# Nanobody mutations at a helical site on a DUF5133 protein

The helices at this site interleave nonpolar side chains with acidic and basic ones, so a binder must cover hydrophobic patches without stranding the charges beside them. The target is a DUF5133 domain-containing protein from an unclassified Streptomyces, and the binder is a nanobody. All structures and binding changes come from a structure prediction model, not from measurement.

Target sequence: MLHPTPGDLRAALSCYADAVIEDERHSTPDTVRRREDTAYTLCVMTGVNEVRQALHTADTLLRTGAPKVTTLPKGGRRSAPTRPKRTDTAAV

Starting nanobody: EVQLLESGGGEVQPGGSLRLSCAASGFTFGIFFMSWYRQAPGKQREWVSTILGDDLTKYAESVKGRFTISRDNAKNTLYLQMSSLRAEDTAVYYCATIVFYDEGGYLRERIYWGQGTLVTVKP

In silico complex, binder last:
Amino acid sequence: MLHPTPGDLRAALSCYADAVIEDERHSTPDTVRRREDTAYTLCVMTGVNEVRQALHTADTLLRTGAPKVTTLPKGGRRSAPTRPKRTDTAAV
Amino acid sequence: EVQLLESGGGEVQPGGSLRLSCAASGFTFGIFFMSWYRQAPGKQREWVSTILGDDLTKYAESVKGRFTISRDNAKNTLYLQMSSLRAEDTAVYYCATIVFYDEGGYLRERIYWGQGTLVTVKP
Repeated sequence: MLHPTPGDLRAALSCYADAVIEDERHSTPDTVRRREDTAYTLCVMTGVNEVRQALHTADTLLRTGAPKVTTLPKGGRRSAPTRPKRTDTAAV
Repeated sequence: EVQLLESGGGEVQPGGSLRLSCAASGFTFGIFFMSWYRQAPGKQREWVSTILGDDLTKYAESVKGRFTISRDNAKNTLYLQMSSLRAEDTAVYYCATIVFYDEGGYLRERIYWGQGTLVTVKP
């Protein structure tokens, strides 16, 4: 998904925030996994491969409502329908 | 390097109000996850409130309805508006953010802490 709705982004951000807070309060293998899973969801929704960039992209999208990236470093796709889609050949 | 500097602490009467500030510097992409924590004498540091982005806010049950977290991204400044203060709110208040590290080939997140500002609610 290249353009998640603001509601989808807010829900994913809320889940990530909850997971980070819980992991910082009392870290267990389960809280670590939930933190990683919610970070991954943000990365998928924002089209990046690192949670730091995902947070920045989500914040930008919520402020402007415009797509931040029309071309991804990976083959996760795009916001620009006028461009041919390409498959990313690299792992990650 | 990330630096967090809290201010606005002081002495206040019960039922009073106080506004804490946290000035953040030392990073290019801003702060996406900012929190307040506090530590009363002889107690463990406890989470108070978190803001992610502009308005995704969360609060500890003990402060809901009395404290409001906000931020000014143009100034890279985090705020905590405290009202209806009680003796149990007496603590050193810390600003915190997530700091990312590359460790052993993978990305790690840890909370980075400011120096703290003391809030004392007088009897």

Numbering runs sequentially along each chain, not by an antibody scheme. Each candidate mutates the template, the best nanobody so far, and only improvements carry forward.

## 1. L56K+F100D

Judged against the template, L56K+F100D has a looser predicted hold. In the template, CDR2 residue L56 rests on target L13, and CDR3 residue F100 covers target V51, R52 and L55. The candidate has no reliable pose. Placing charges on largely nonpolar patches is a plausible cause, but either mutation could be responsible.

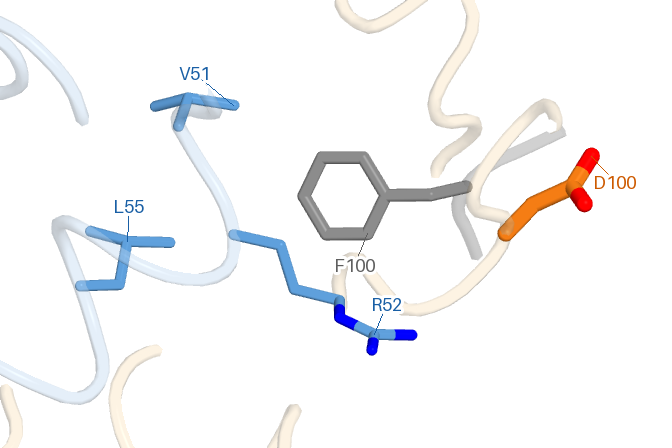
F100D is shown with the old side chain gray, the new one orange, and target V51, R52 and L55 blue. Each close-up shows one of several predicted models, with close polar atoms joined by dashes; the text goes by what most predictions agree on, which may be fewer bonds.

## 2. F32Y+R110T

For F32Y+R110T, the prediction is essentially unchanged binding. In CDR1, F32 lies against target L55, H56 and D59; tyrosine keeps the L55 contact and hydrogen-bonds to H56. CDR3 position 110 only grazes the target with either side chain, while binder L56 loses its packing on target L13. Gains and losses may cancel.

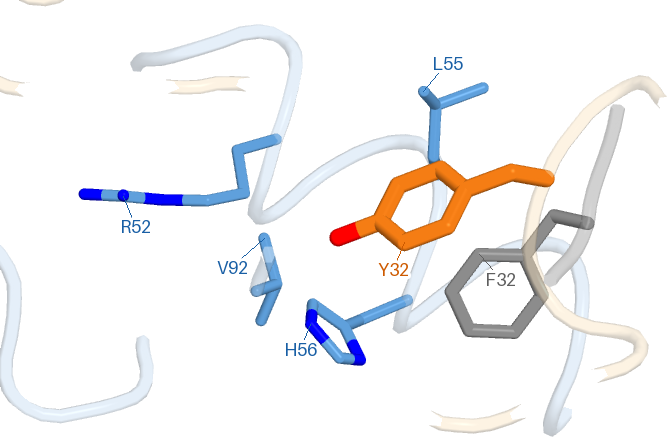
F32Y is shown near target L55 and H56, with the old binder overlaid on the new pose.

## 3. F29Y+F33R

The modelled interface of F29Y+F33R is likely worse than the template's. Both positions lie in CDR1, where F29 merely brushes target H56 and F33 packs against target A17 and I21. The candidate cannot be placed confidently. Arginine on that nonpolar surface is the likelier liability, though it is not tested alone.

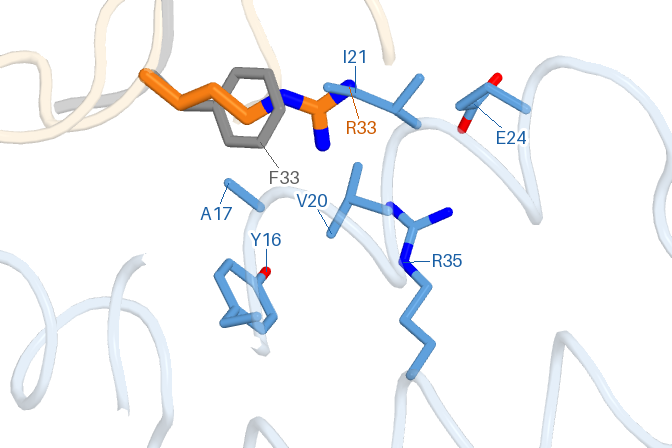
F33R is overlaid on the earlier pose, near target Y16, A17, V20 and I21.

## 4. L56Q

With L56Q, predicted binding is down. A polar amide replaces the leucine that covers target L13, and no dependable pose emerges. This single mutation suggests that position 56 needs hydrophobic contact.

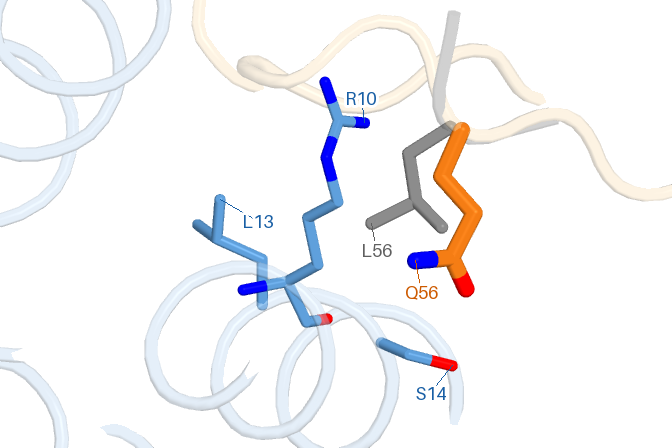
L56Q is overlaid on the earlier pose, beside target R10, L13 and S14.

## 5. L107T+I111T

The predicted hold of L107T+I111T is far firmer than the template's. In CDR3, L107 originally lies against target E50 and R52, and I111 against target E24. The threonines hydrogen-bond to those same residues, and their hydroxyls probably suit charged neighbors better than pure hydrocarbon does. The gain belongs to the pair and comes despite some lost packing by binder F33, I98 and E109. This candidate becomes the template.

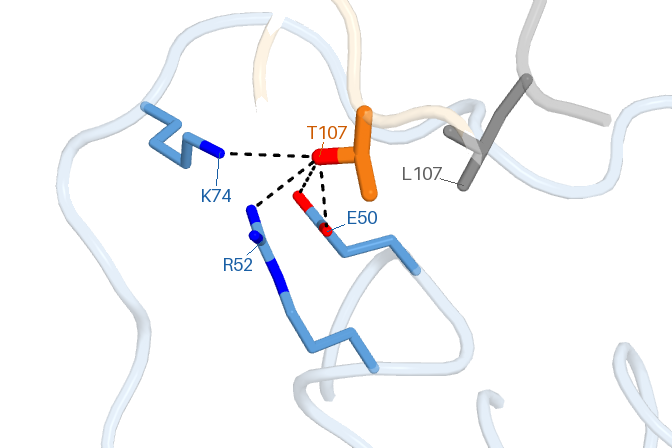
L107T is shown near target E50 and R52, with the old binder overlaid on the new pose.

## 6. F33W+D102Y

F33W+D102Y is predicted to reduce binding. W33 keeps phenylalanine's contacts with target A17 and V20 and adds Y16. In CDR3, however, D102 gives up its salt bridge to target R52, and tyrosine finds no steady partner. The pose also shifts, so the cost may reflect the lost charge pair, the larger ring, or both.

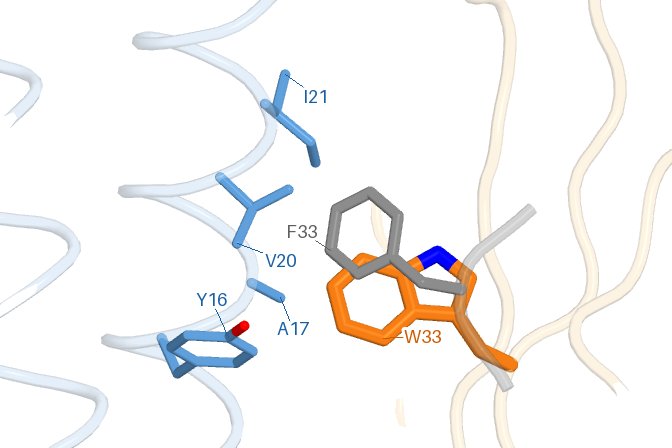
F33W is shown with target Y16, A17, V20 and I21.

## 7. L56T+T111H

The computed interface of L56T+T111H is likely far worse than the template's. L56 packs against target L13 and S14, and T111 hydrogen-bonds to target E24; the candidate yields no trustworthy pose. Threonine offers less nonpolar surface at 56, and histidine may fit poorly at 111, but their effects cannot be separated.

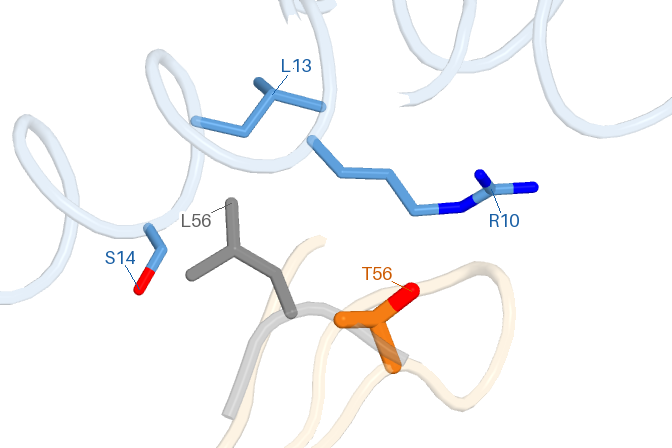
L56T is shown with target R10, L13 and S14.

## 8. D54E+L56I

For D54E+L56I, predicted binding is up. In CDR2, the longer E54 keeps the salt bridge to target R63 and adds packing against it, although it remains near the like-charged target D59. I56 retains target L13 and S14 and also reaches R10. Either added contact could explain the gain, and both mutations enter the template.

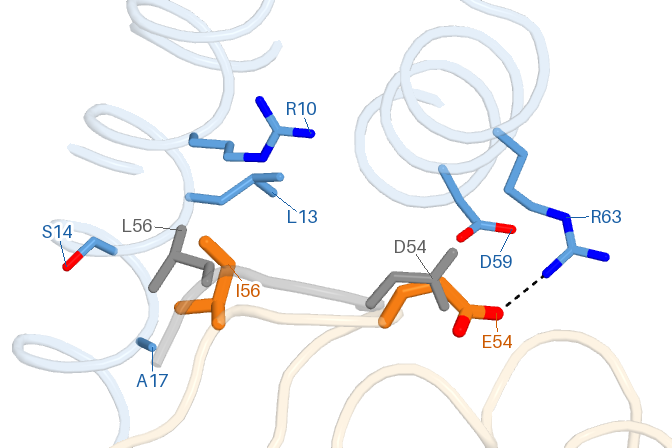
D54E+L56I is shown with target R10, L13, S14, D59 and R63.

## 9. I56W+K58W

Against the template, I56W+K58W has a far looser predicted hold. It removes both the I56 packing and CDR2 residue K58, which hydrogen-bonds to target S14, forms a salt bridge with D18 and lies along A17 and I21. No reliable pose remains. Tryptophan cannot replace the charge, and two bulky rings may crowd the helix.

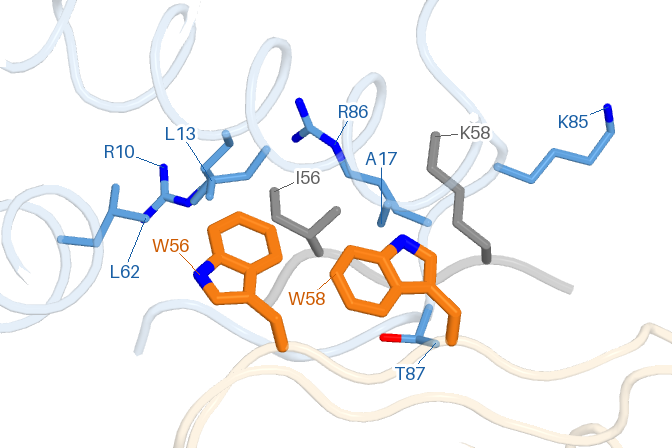
I56W+K58W is shown with target residues including R10, L13, A17 and L62.

## 10. I98L

I98L is predicted to do little to binding. In CDR3, I98 packs against target E24, whereas leucine only skims V20, E24 and R35. Elsewhere, binder E54 is no longer close to target D59, and binder K58 loses packing on target D18. Reduced repulsion may offset the lighter packing.

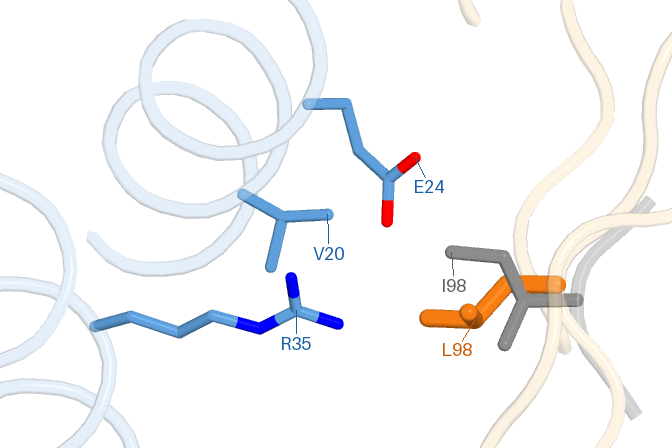
I98L is shown with target V20, E24 and R35.

## 11. G53L

The modelled interface of G53L is likely better than the template's. Lacking a side chain, CDR2 residue G53 scarcely reaches target D59. In a shifted pose, leucine contacts target L13, A58 and D59, apparently filling unused space between helices. L53 joins the template.

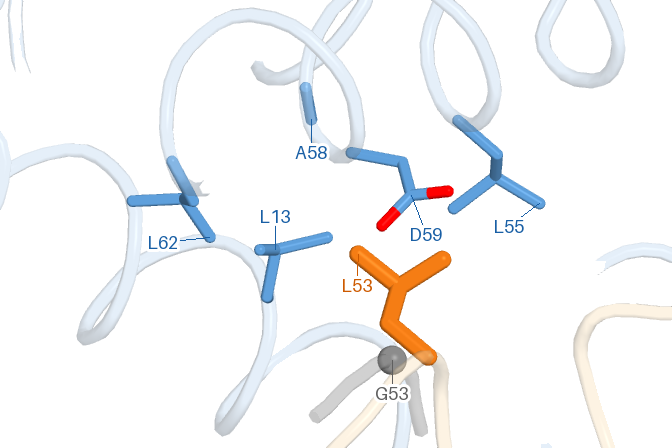
G53L is shown with target L13, L55, A58, D59 and L62.

## 12. L52I

With L52I, expected binding is down. CDR2 residue L52 sits on target L13 and A17, but isoleucine meets Y16 instead. The pose shifts, and binder F33 loses its own contact with target Y16. Because the two side chains are isomers, shape probably matters here as well as hydrophobicity.

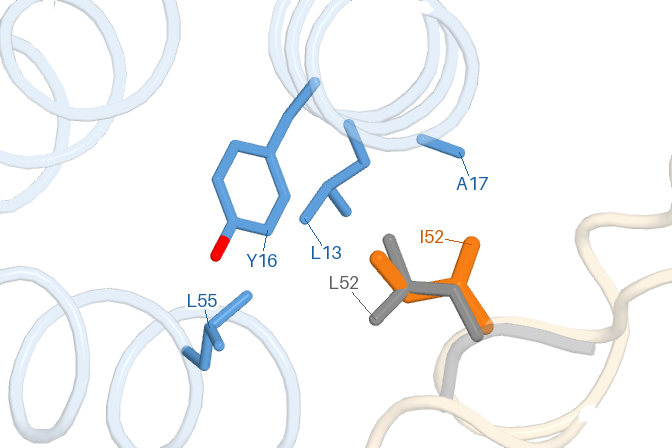
L52I is shown with target L13, Y16, A17 and L55.

## 13. F33Y+L52E

The predicted hold of F33Y+L52E is far looser than the template's. Binder F33 and L52 together cover target L13, Y16, A17 and V20, and the candidate cannot be placed with confidence. Burying a carboxylate on this nonpolar patch is probably costly, and the tyrosine hydroxyl may add to the penalty.

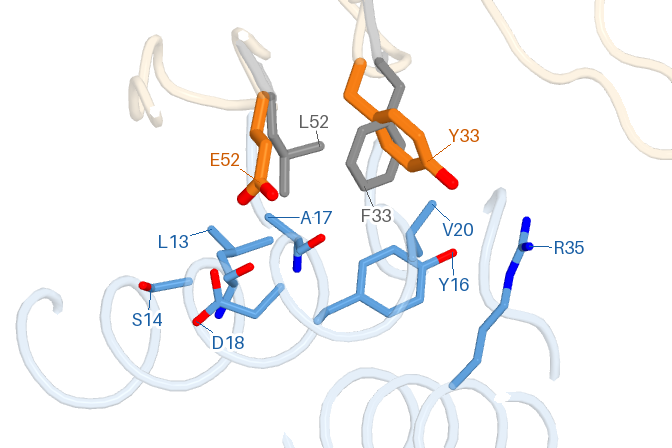
F33Y+L52E is overlaid on the earlier pose, near target L13, Y16, A17 and V20.

## 14. F27W+T111N

For F27W+T111N, the prediction is no appreciable change in binding. CDR1 position 27 makes no steady target contact with either ring. Although the pose shifts, N111 preserves threonine's hydrogen bond to target E24, which may be why the exchange is tolerated.

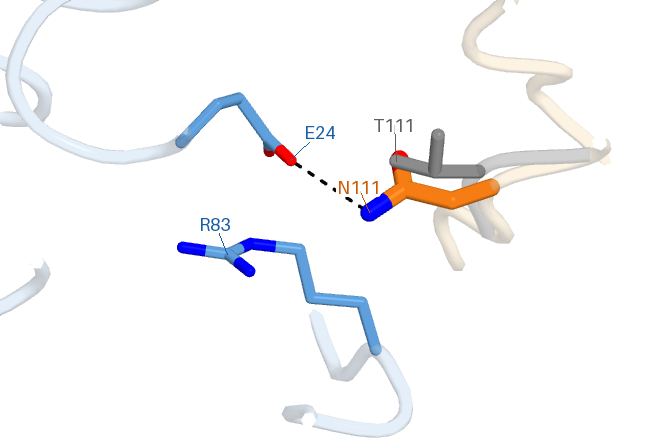
T111N is shown near target E24 and R83, with the old binder overlaid on the new pose.

## 15. T50V

The computed interface of T50V is likely worse than the template's. At this CDR2 position, both side chains touch target I21, so the local contact does not explain the result. The accompanying pose shift may: binder F33 trades target Y16 for I21, binder L52 loses target A17, and binder K58 loses target I21.

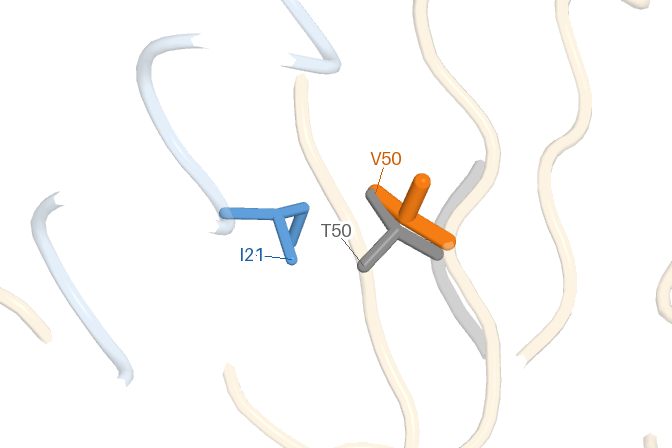
T50V is shown with target I21.

## 16. F27G+T107N

With F27G+T107N, predicted binding is flat. Position 27 again has no steady target partner. T107 hydrogen-bonds to target E50 and R52, whereas N107, in a shifted pose, bonds to and packs against E50 alone. A small polar residue engaging that glutamate may be sufficient.

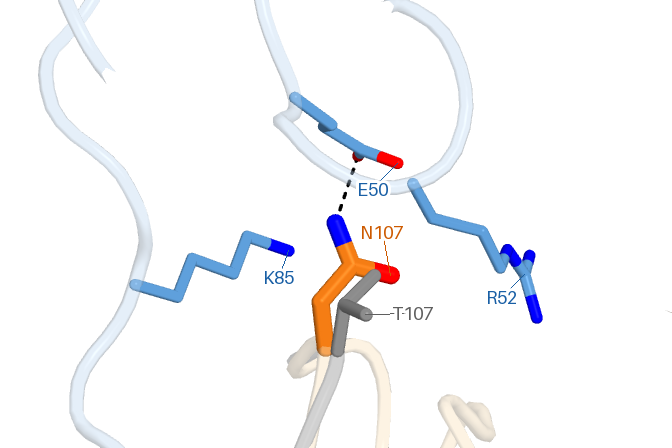
T107N is shown near target E50 and R52, with the old binder overlaid on the new pose.

## 17. F33L+T111V

The predicted hold of F33L+T111V is neither firmer nor looser than the template's. Of target Y16, A17 and V20, L33 retains only V20, and V111 cannot keep the hydrogen bond to target E24. The shifted pose separates binder E54 from target D59, which may compensate. The bond at 111 therefore appears dispensable in this combination.

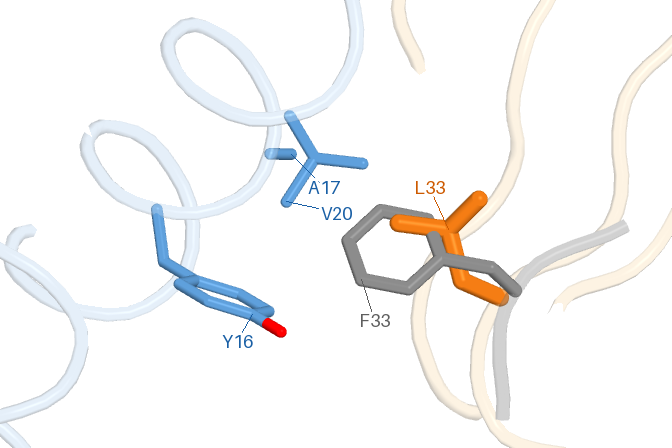
F33L is shown with target Y16, A17 and V20.

## The best design and what the target favors

The best design is candidate 11, which carries G53L+D54E+L56I+L107T+I111T relative to the start. Its predicted binding is far better than the starting nanobody's, and its interface is confidently modelled.

Final sequence: EVQLLESGGGEVQPGGSLRLSCAASGFTFGIFFMSWYRQAPGKQREWVSTILLEDITKYAESVKGRFTISRDNAKNTLYLQMSSLRAEDTAVYYCATIVFYDEGGYTRERTYWGQGTLVTVKP

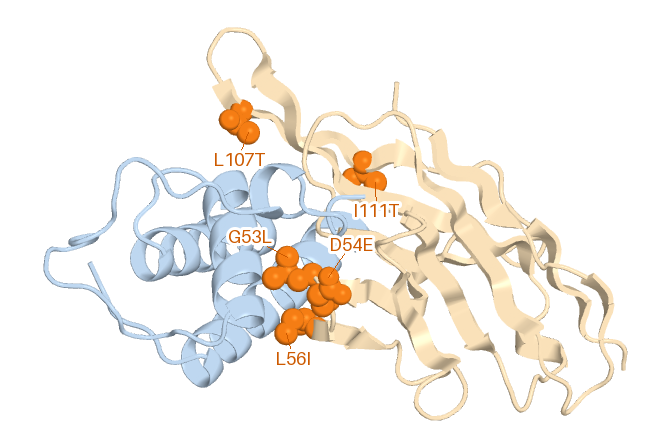
The final complex shows the target in pale blue and the binder in pale orange, with side chains that differ from the start as orange spheres.

The predictions favor a hydrophobic center, with binder F33, L52, L53 and I56 covering target L13, Y16, A17, V20 and A58. Leucine outperforms glycine at 53 and isoleucine at 52, while either leucine or isoleucine suits 56. Alongside, binder F32 and F100 cover the region around target L55, and binder T50 and framework W47 meet target I21.

Around this center, they favor complementary polar groups. Binder D55, K58, D102 and E109 pair with target R10, D18, R52 and R35, respectively. Threonine or asparagine suits 107 and 111, facing target E50 and E24, although valine is also tolerated at 111 alongside F33L.

The predictions disfavor glutamine at 56 and even the conservative L52I and T50V. On the weaker evidence of paired mutations, they also argue against charges at 33, 52, 56 or 100, tryptophans at 56 and 58, and giving up the salt bridges at 58 and 102.